Client: The target is a bacterial type II toxin-antitoxin system RelE/ParE family toxin.

Target sequence: MTSRVRFEDEADAEYRAAARWYEGRRTGLALEFFDAVDAAVRQIVDLPRAGAKVPRLPTSLPVRRIPVKRFPYHVVYLEESAAIRVLALAHDRRKPGYWKSRLP

Starting nanobody, numbered sequentially: EVQLLESGGGLVQPGGSLRLSCAASGFTFSERRMYWVRQAPGKGPEWVSTIGWNIGLRYYADSVKGRFTISRDNSKNTLYLQMNSLRAEDTAVYYCAKRDDSSSPAPLDYRGQGTLVTVSS

Folding the sequences together gives this model.
Amino acid sequence: MTSRVRFEDEADAEYRAAARWYEGRRTGLALEFFDAVDAAVRQIVDLPRAGAKVPRLPTSLPVRRIPVKRFPYHVVYLEESAAIRVLALAHDRRKPGYWKSRLP
Amino acid sequence: EVQLLESGGGLVQPGGSLRLSCAASGFTFSERRMYWVRQAPGKGPEWVSTIGWNIGLRYYADSVKGRFTISRDNSKNTLYLQMNSLRAEDTAVYYCAKRDDSSSPAPLDYRGQGTLVTVSS
């Protein structure tokens, strides 16, 4: 089994940029960020429909978002039959839907 | 009791490769984020790489990105660090670690003896 959750390249880049920024603010803050993202991803794996559905998308693209606790980010994800694709780790101040170009 | 046992260190020339292993026991390895931390002589500890319980959640410090690869085998409770294109600056004792859940914020718990990597001509 390769993976139940996969970060798209752009989401992975956002994840790494955020972690680097937080570690630069305070030693060990990135570790707290990793824990918070891990908790959000575990919530998604346990309850894939728990995230708020993103409106105005085709029914074949059930994109949802769930908050990262303590940090101003959401995990934006698409549930597929065998996997969950993380499309973005979206900062709350980014333009809503900026990640839509990453949809299949 | 939590045990972390590092191995695979040694003396290599610049440009060489080593593969480090960490045998873990005393906790549910497959459910924990794991870290590699290194400490060079006369310096403070530096976390180098991390891998989450989900394989897609990896991170590398800028100093090792592109040269080091973290991996895990949950069936063997083992964490790995593949180190390629080694440089003198990579000389350090390498430890595997997990977060210590007994406090908040939880510090890294690297209780093993570590494994020495020496990169020298």

Consultant: All structures and outcomes here are computed predictions, untested by experiment.

Client: What does the binder replacement Arg58→Met do?

Consultant: Arg58, in CDR2, only grazes target Asp12 and Tyr15. The variant is predicted to bind worse than the starting design. Met58 makes a backbone hydrogen bond to target Arg16, while binder Asn54 loses contact with target Val5. These shifts do not clearly explain the decline.

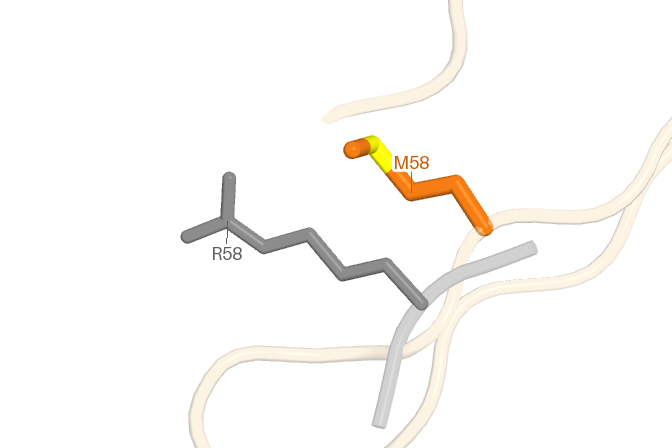
Arg58→Met, old side chain gray and new orange; target residues, blue in close-ups, are too distant to be drawn here. Throughout, dashed lines are the polar contacts of just the one model drawn; only those that persist from model to model count as bonds in the text.

Client: And Trp53→Tyr with Leu57→Gly?

Consultant: In CDR2, Trp53 lies against target Asp38, Val41, Arg42 and Val45, and Leu57 against target Phe7. Predicted affinity decreases sharply, and the binder cannot be placed reliably. Both replacements shrink nonpolar side chains, which probably costs packing, but their effects cannot be separated.

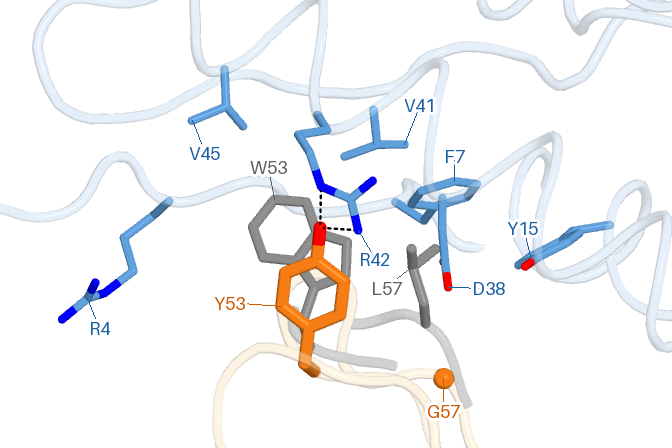
Trp53→Tyr and Leu57→Gly, with target Phe7, Asp38, Val41, Arg42 and Val45.

Client: What about Arg33→Tyr?

Consultant: Arg33, in CDR1, forms a salt bridge with target Asp38, hydrogen-bonds to Tyr15 and rests on Phe34. The calculation strongly disfavors the replacement, and no dependable binding arrangement emerges. Tyrosine can pack and hydrogen-bond, but presumably cannot stand in for arginine's charged tip.

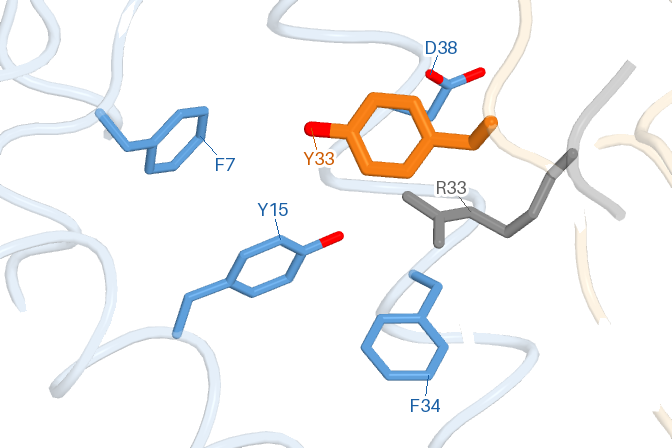
Arg33→Tyr, with target Phe7, Tyr15, Phe34 and Asp38.

Client: How does Arg99→Val fare?

Consultant: Arg99, in CDR3, touches target Leu31 and forms a salt bridge with Asp35. Predicted binding is greatly reduced. Valine makes no lasting contact with the target, probably because it is too short to reach that helix and has no charge to attract the aspartate.

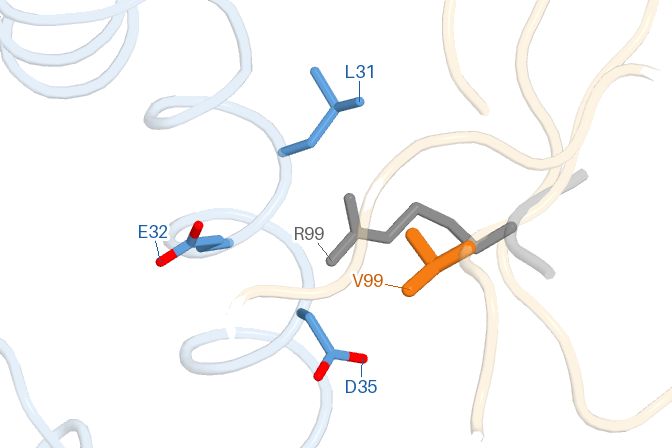
Arg99→Val, with target Leu31, Glu32 and Asp35.

Client: What happens with Arg33→Lys plus Ile55→Thr?

Consultant: Arg33 engages target Tyr15, Phe34 and Asp38, whereas Ile55, in CDR2, has no consistent partner. The pair is predicted to destabilize the complex severely, leaving the binder's position uncertain. Lysine keeps the charge but may miss the hydrogen-bonding geometry of arginine's flat guanidinium group. Thr55 could also contribute.

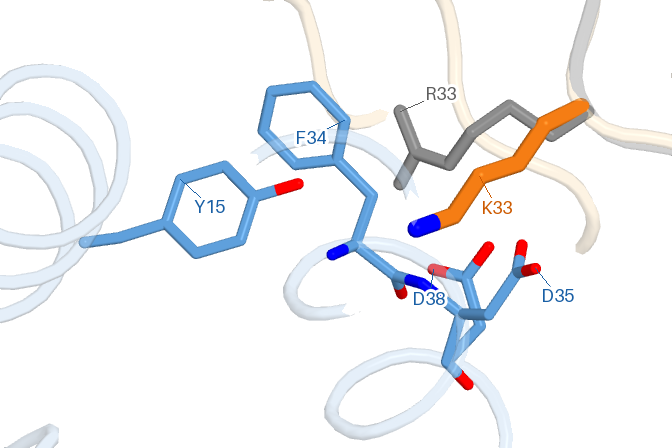
Arg33→Lys, overlaid on the earlier design's pose, with target Tyr15, Phe34, Asp35 and Asp38.

Client: And Trp53→Lys?

Consultant: Trp53 covers target Val41 and Val45, along with Asp38 and Arg42. This variant is predicted to bind far worse, and has no trustworthy placement. Although lysine could in principle pair with the aspartate, a thin, charged chain seems a poor substitute for a broad ring.

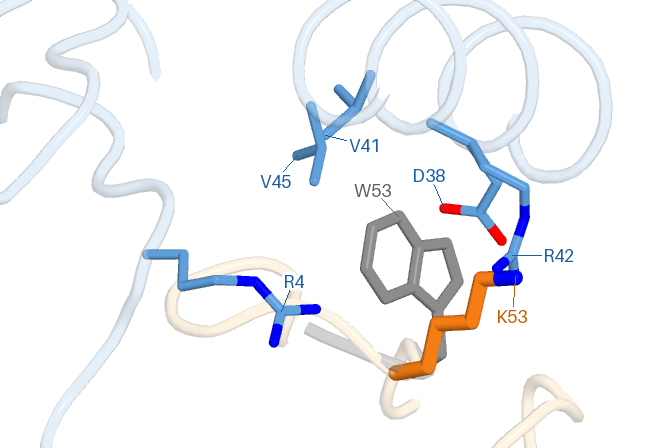
Trp53→Lys, overlaid on the earlier design's pose, with target Asp38, Val41, Arg42 and Val45.

Client: What does Arg99→Lys give?

Consultant: Arg99 meets target Leu31 and pairs with Asp35. Predicted affinity decreases, though less than with valine. Lysine retains both the leucine contact and the salt bridge, suggesting that length and charge supply part of what is needed, and arginine's broader hydrogen bonding adds more.

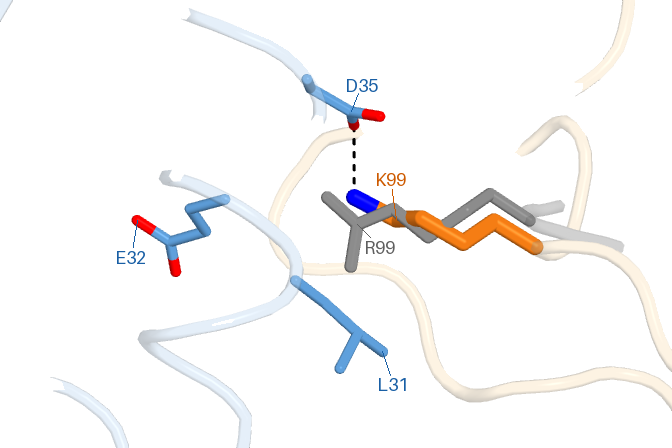
Arg99→Lys, with target Leu31, Glu32 and Asp35.

Client: How about Glu31→Asp with Gly52→Ser?

Consultant: Binder Glu31, in CDR1, makes a backbone hydrogen bond to target Arg42; Gly52, in CDR2, has no stable contact. Predicted binding is improved, and this variant becomes the running best. Asp31 keeps the hydrogen bond, and Ser52 brushes target Asp38. Binder Trp47 now reaches target Ala30, and binder Ile55 meets target Val5 and Phe7, while binder Trp53 and Asn54 lose target Val45 and Val5, respectively. CDR2 may settle differently, but this variant alone cannot credit either replacement.

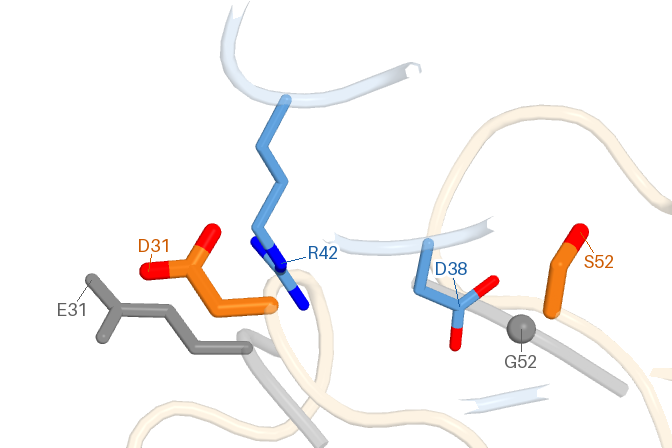
Glu31→Asp and Gly52→Ser, with target Asp38 and Arg42.

Client: On that background, what about Arg99→Ile?

Consultant: Arg99 still contacts target Leu31 and Asp35. The replacement is heavily disfavored by the calculation. Isoleucine finds no regular partner, and the newly gained contacts of binder Trp47 and Ile55 disappear. As with valine, a branched nonpolar side chain apparently cannot make up for the salt bridge.

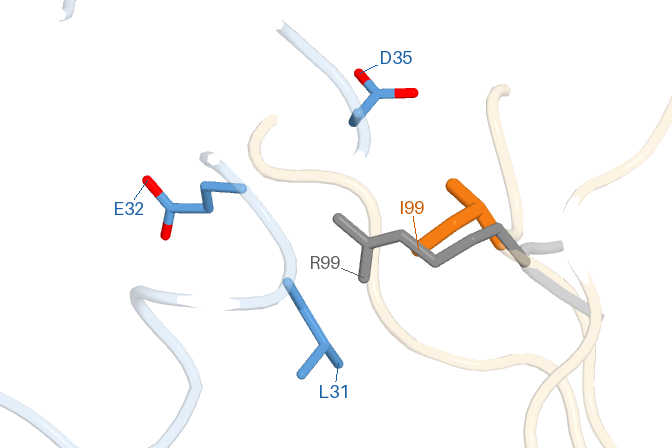
Arg99→Ile, with target Leu31, Glu32 and Asp35.

Client: And Gly56→Val?

Consultant: Gly56, in CDR2, has no persistent contact with the target. The replacement is predicted to stabilize the complex and joins the running best. Val56 sits against target Phe7, although binder Ile55 loses target Val5 and Phe7, and binder Trp47 loses target Ala30. A compact nonpolar group may cover the phenylalanine ring better from this position.

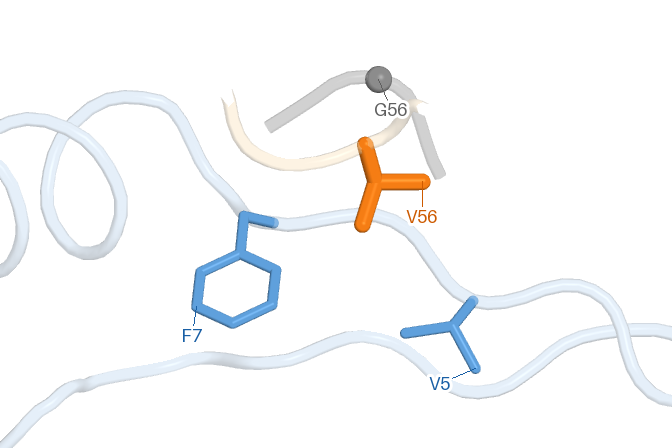
Gly56→Val, with target Val5 and Phe7.

Client: What does the reversal Asp31→Glu do?

Consultant: Binder Asp31 has the backbone hydrogen bond to target Arg42. Predicted binding is essentially unchanged, so Asp31 stays. Glutamate makes the same bond, which plausibly does not depend on side-chain length. This hints that Ser52 mattered more in the earlier pair.

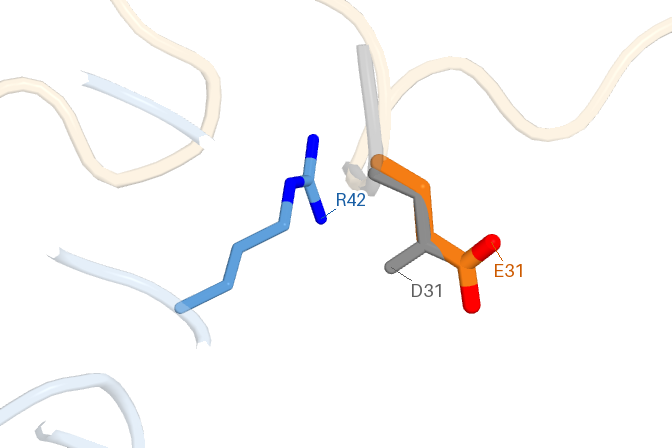
Asp31→Glu, with target Arg42.

Client: What about Arg33→Phe together with Trp53→Tyr?

Consultant: Arg33 contacts target Tyr15, Phe34 and Asp38, and Trp53 lies over target Asp38, Val41 and Arg42. Predicted affinity falls steeply, with no reliable binding geometry. Phenylalanine's side chain offers neither a salt bridge nor a conventional hydrogen bond, and tyrosine is smaller than tryptophan; either or both could be responsible.

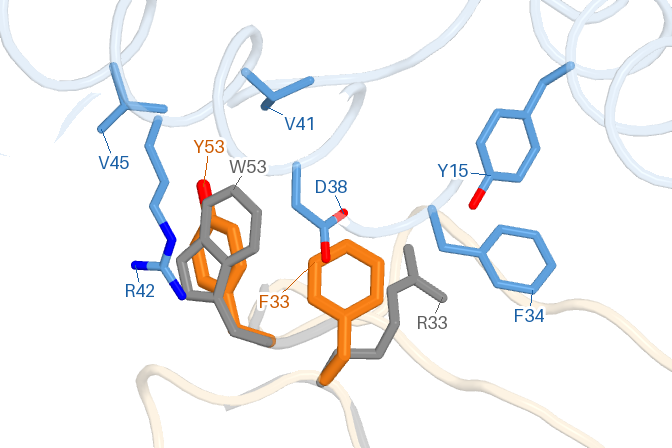
Arg33→Phe and Trp53→Tyr, overlaid on the earlier design's pose, with target Tyr15, Phe34, Asp38, Val41 and Arg42.

Client: And Arg33→His alone?

Consultant: Arg33 links target Tyr15 and Asp38 beside Phe34. The variant is predicted to bind much worse, and its contacts cannot be assigned with confidence. Histidine is shorter and mostly neutral, so it probably cannot satisfy both polar partners.

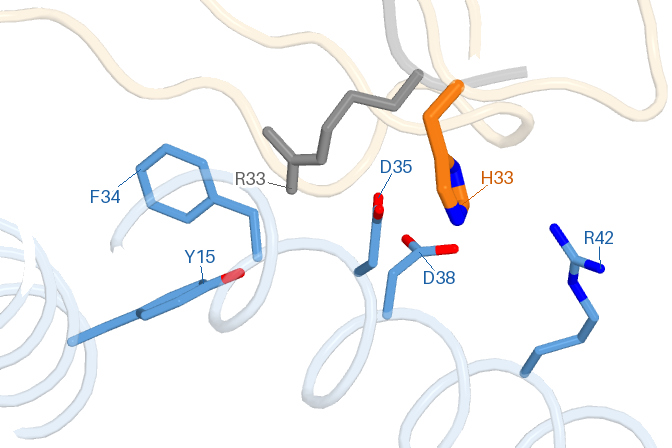
Arg33→His, with target Tyr15, Phe34 and Asp38.

Client: How does Ser104→Asp fare?

Consultant: Ser104, in CDR3, makes no sustained contact with the target. Predicted binding stays about the same, and the running best keeps serine. Aspartate finds no partner either, so its charge likely faces solvent.

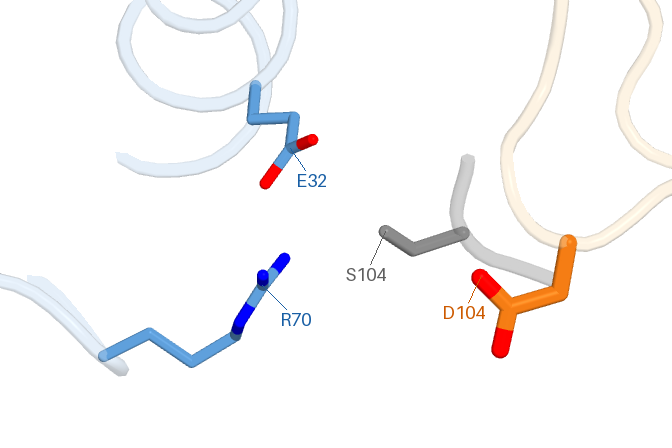
Ser104→Asp, with target Glu32 and Arg70.

Client: What comes of Val56→Phe with Leu108→Tyr?

Consultant: Val56 rests on target Phe7, and Leu108, in CDR3, on target Leu31. Together the replacements are predicted to destabilize the complex greatly. Phe56 meets target Val5 and Val41 instead of Phe7, while Tyr108 keeps Leu31. Binder Trp47 and Tyr59 lose packing against target Glu23 and Arg20, respectively, and binder Lys65 approaches the similarly charged target Arg16. One or both larger rings may be nudging the binder out of position.

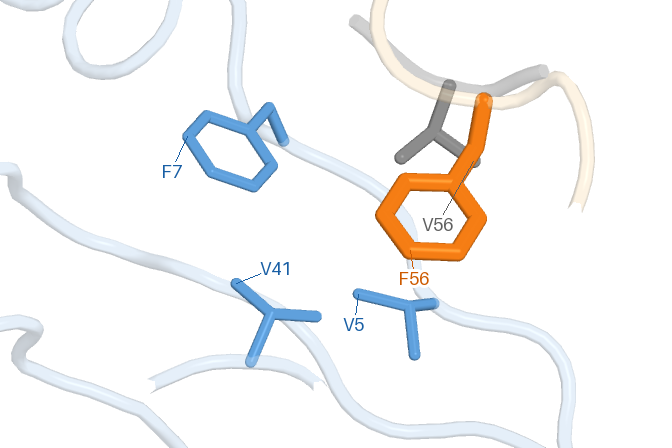
Val56→Phe, with target Val5, Phe7 and Val41.

Client: And Leu57→Ile with Tyr59→Asn?

Consultant: In CDR2, Leu57 touches target Phe7 and Tyr15. Tyr59 spans target Arg16, Ala19, Arg20 and Phe34, and hydrogen-bonds to Arg20's backbone. Predicted binding is sharply reduced. Ile57 keeps both partners, but Asn59 retains only Phe34, while binder Arg58 gains a backbone hydrogen bond to target Arg16. Losing the tyrosine ring is a plausible cause, though neither replacement is isolated.

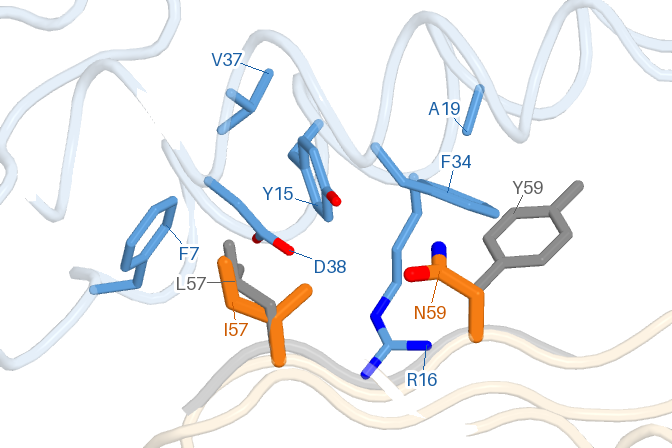
Leu57→Ile and Tyr59→Asn, with target Phe7, Tyr15, Arg16, Ala19 and Phe34.

Client: Which design is best overall?

Consultant: The one carrying Glu31→Asp, Gly52→Ser and Gly56→Val. It is predicted to bind far better than the start, with a confidently modelled interface.

Final sequence: EVQLLESGGGLVQPGGSLRLSCAASGFTFSDRRMYWVRQAPGKGPEWVSTISWNIVLRYYADSVKGRFTISRDNSKNTLYLQMNSLRAEDTAVYYCAKRDDSSSPAPLDYRGQGTLVTVSS

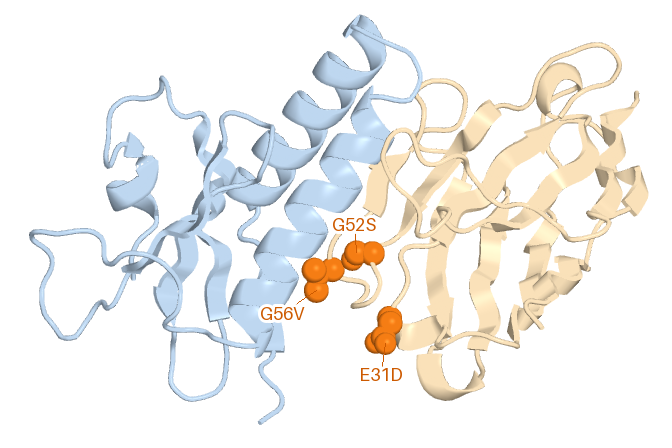
The final complex, target pale blue and binder pale orange, with side chains that differ from the start as orange spheres.

Client: So what does this target want from a binder?

Consultant: The predictions favor arginines at binder positions 33 and 99, paired with Asp38 and Asp35 on a target helix, and tryptophan at 53 over target Val41. They favor compact valine at 56 against target Phe7, probably serine at 52, and keeping Leu57 and Tyr59. Binder Tyr35, Trp47, Thr50 and Leu108 cover the target's nonpolar Leu31 and Phe34 patch, and binder Asp62 pairs with target Arg20, though no variant isolates their contributions.

Binder position 31 accepts either acidic residue, and 104 serine or aspartate. The calculations argue against replacing Arg33 or Arg99, or putting lysine at 53 or methionine at 58. On the evidence of paired replacements only, they also disfavor smaller side chains at 53, 57 and 59, and aromatic rings at 56 and 108.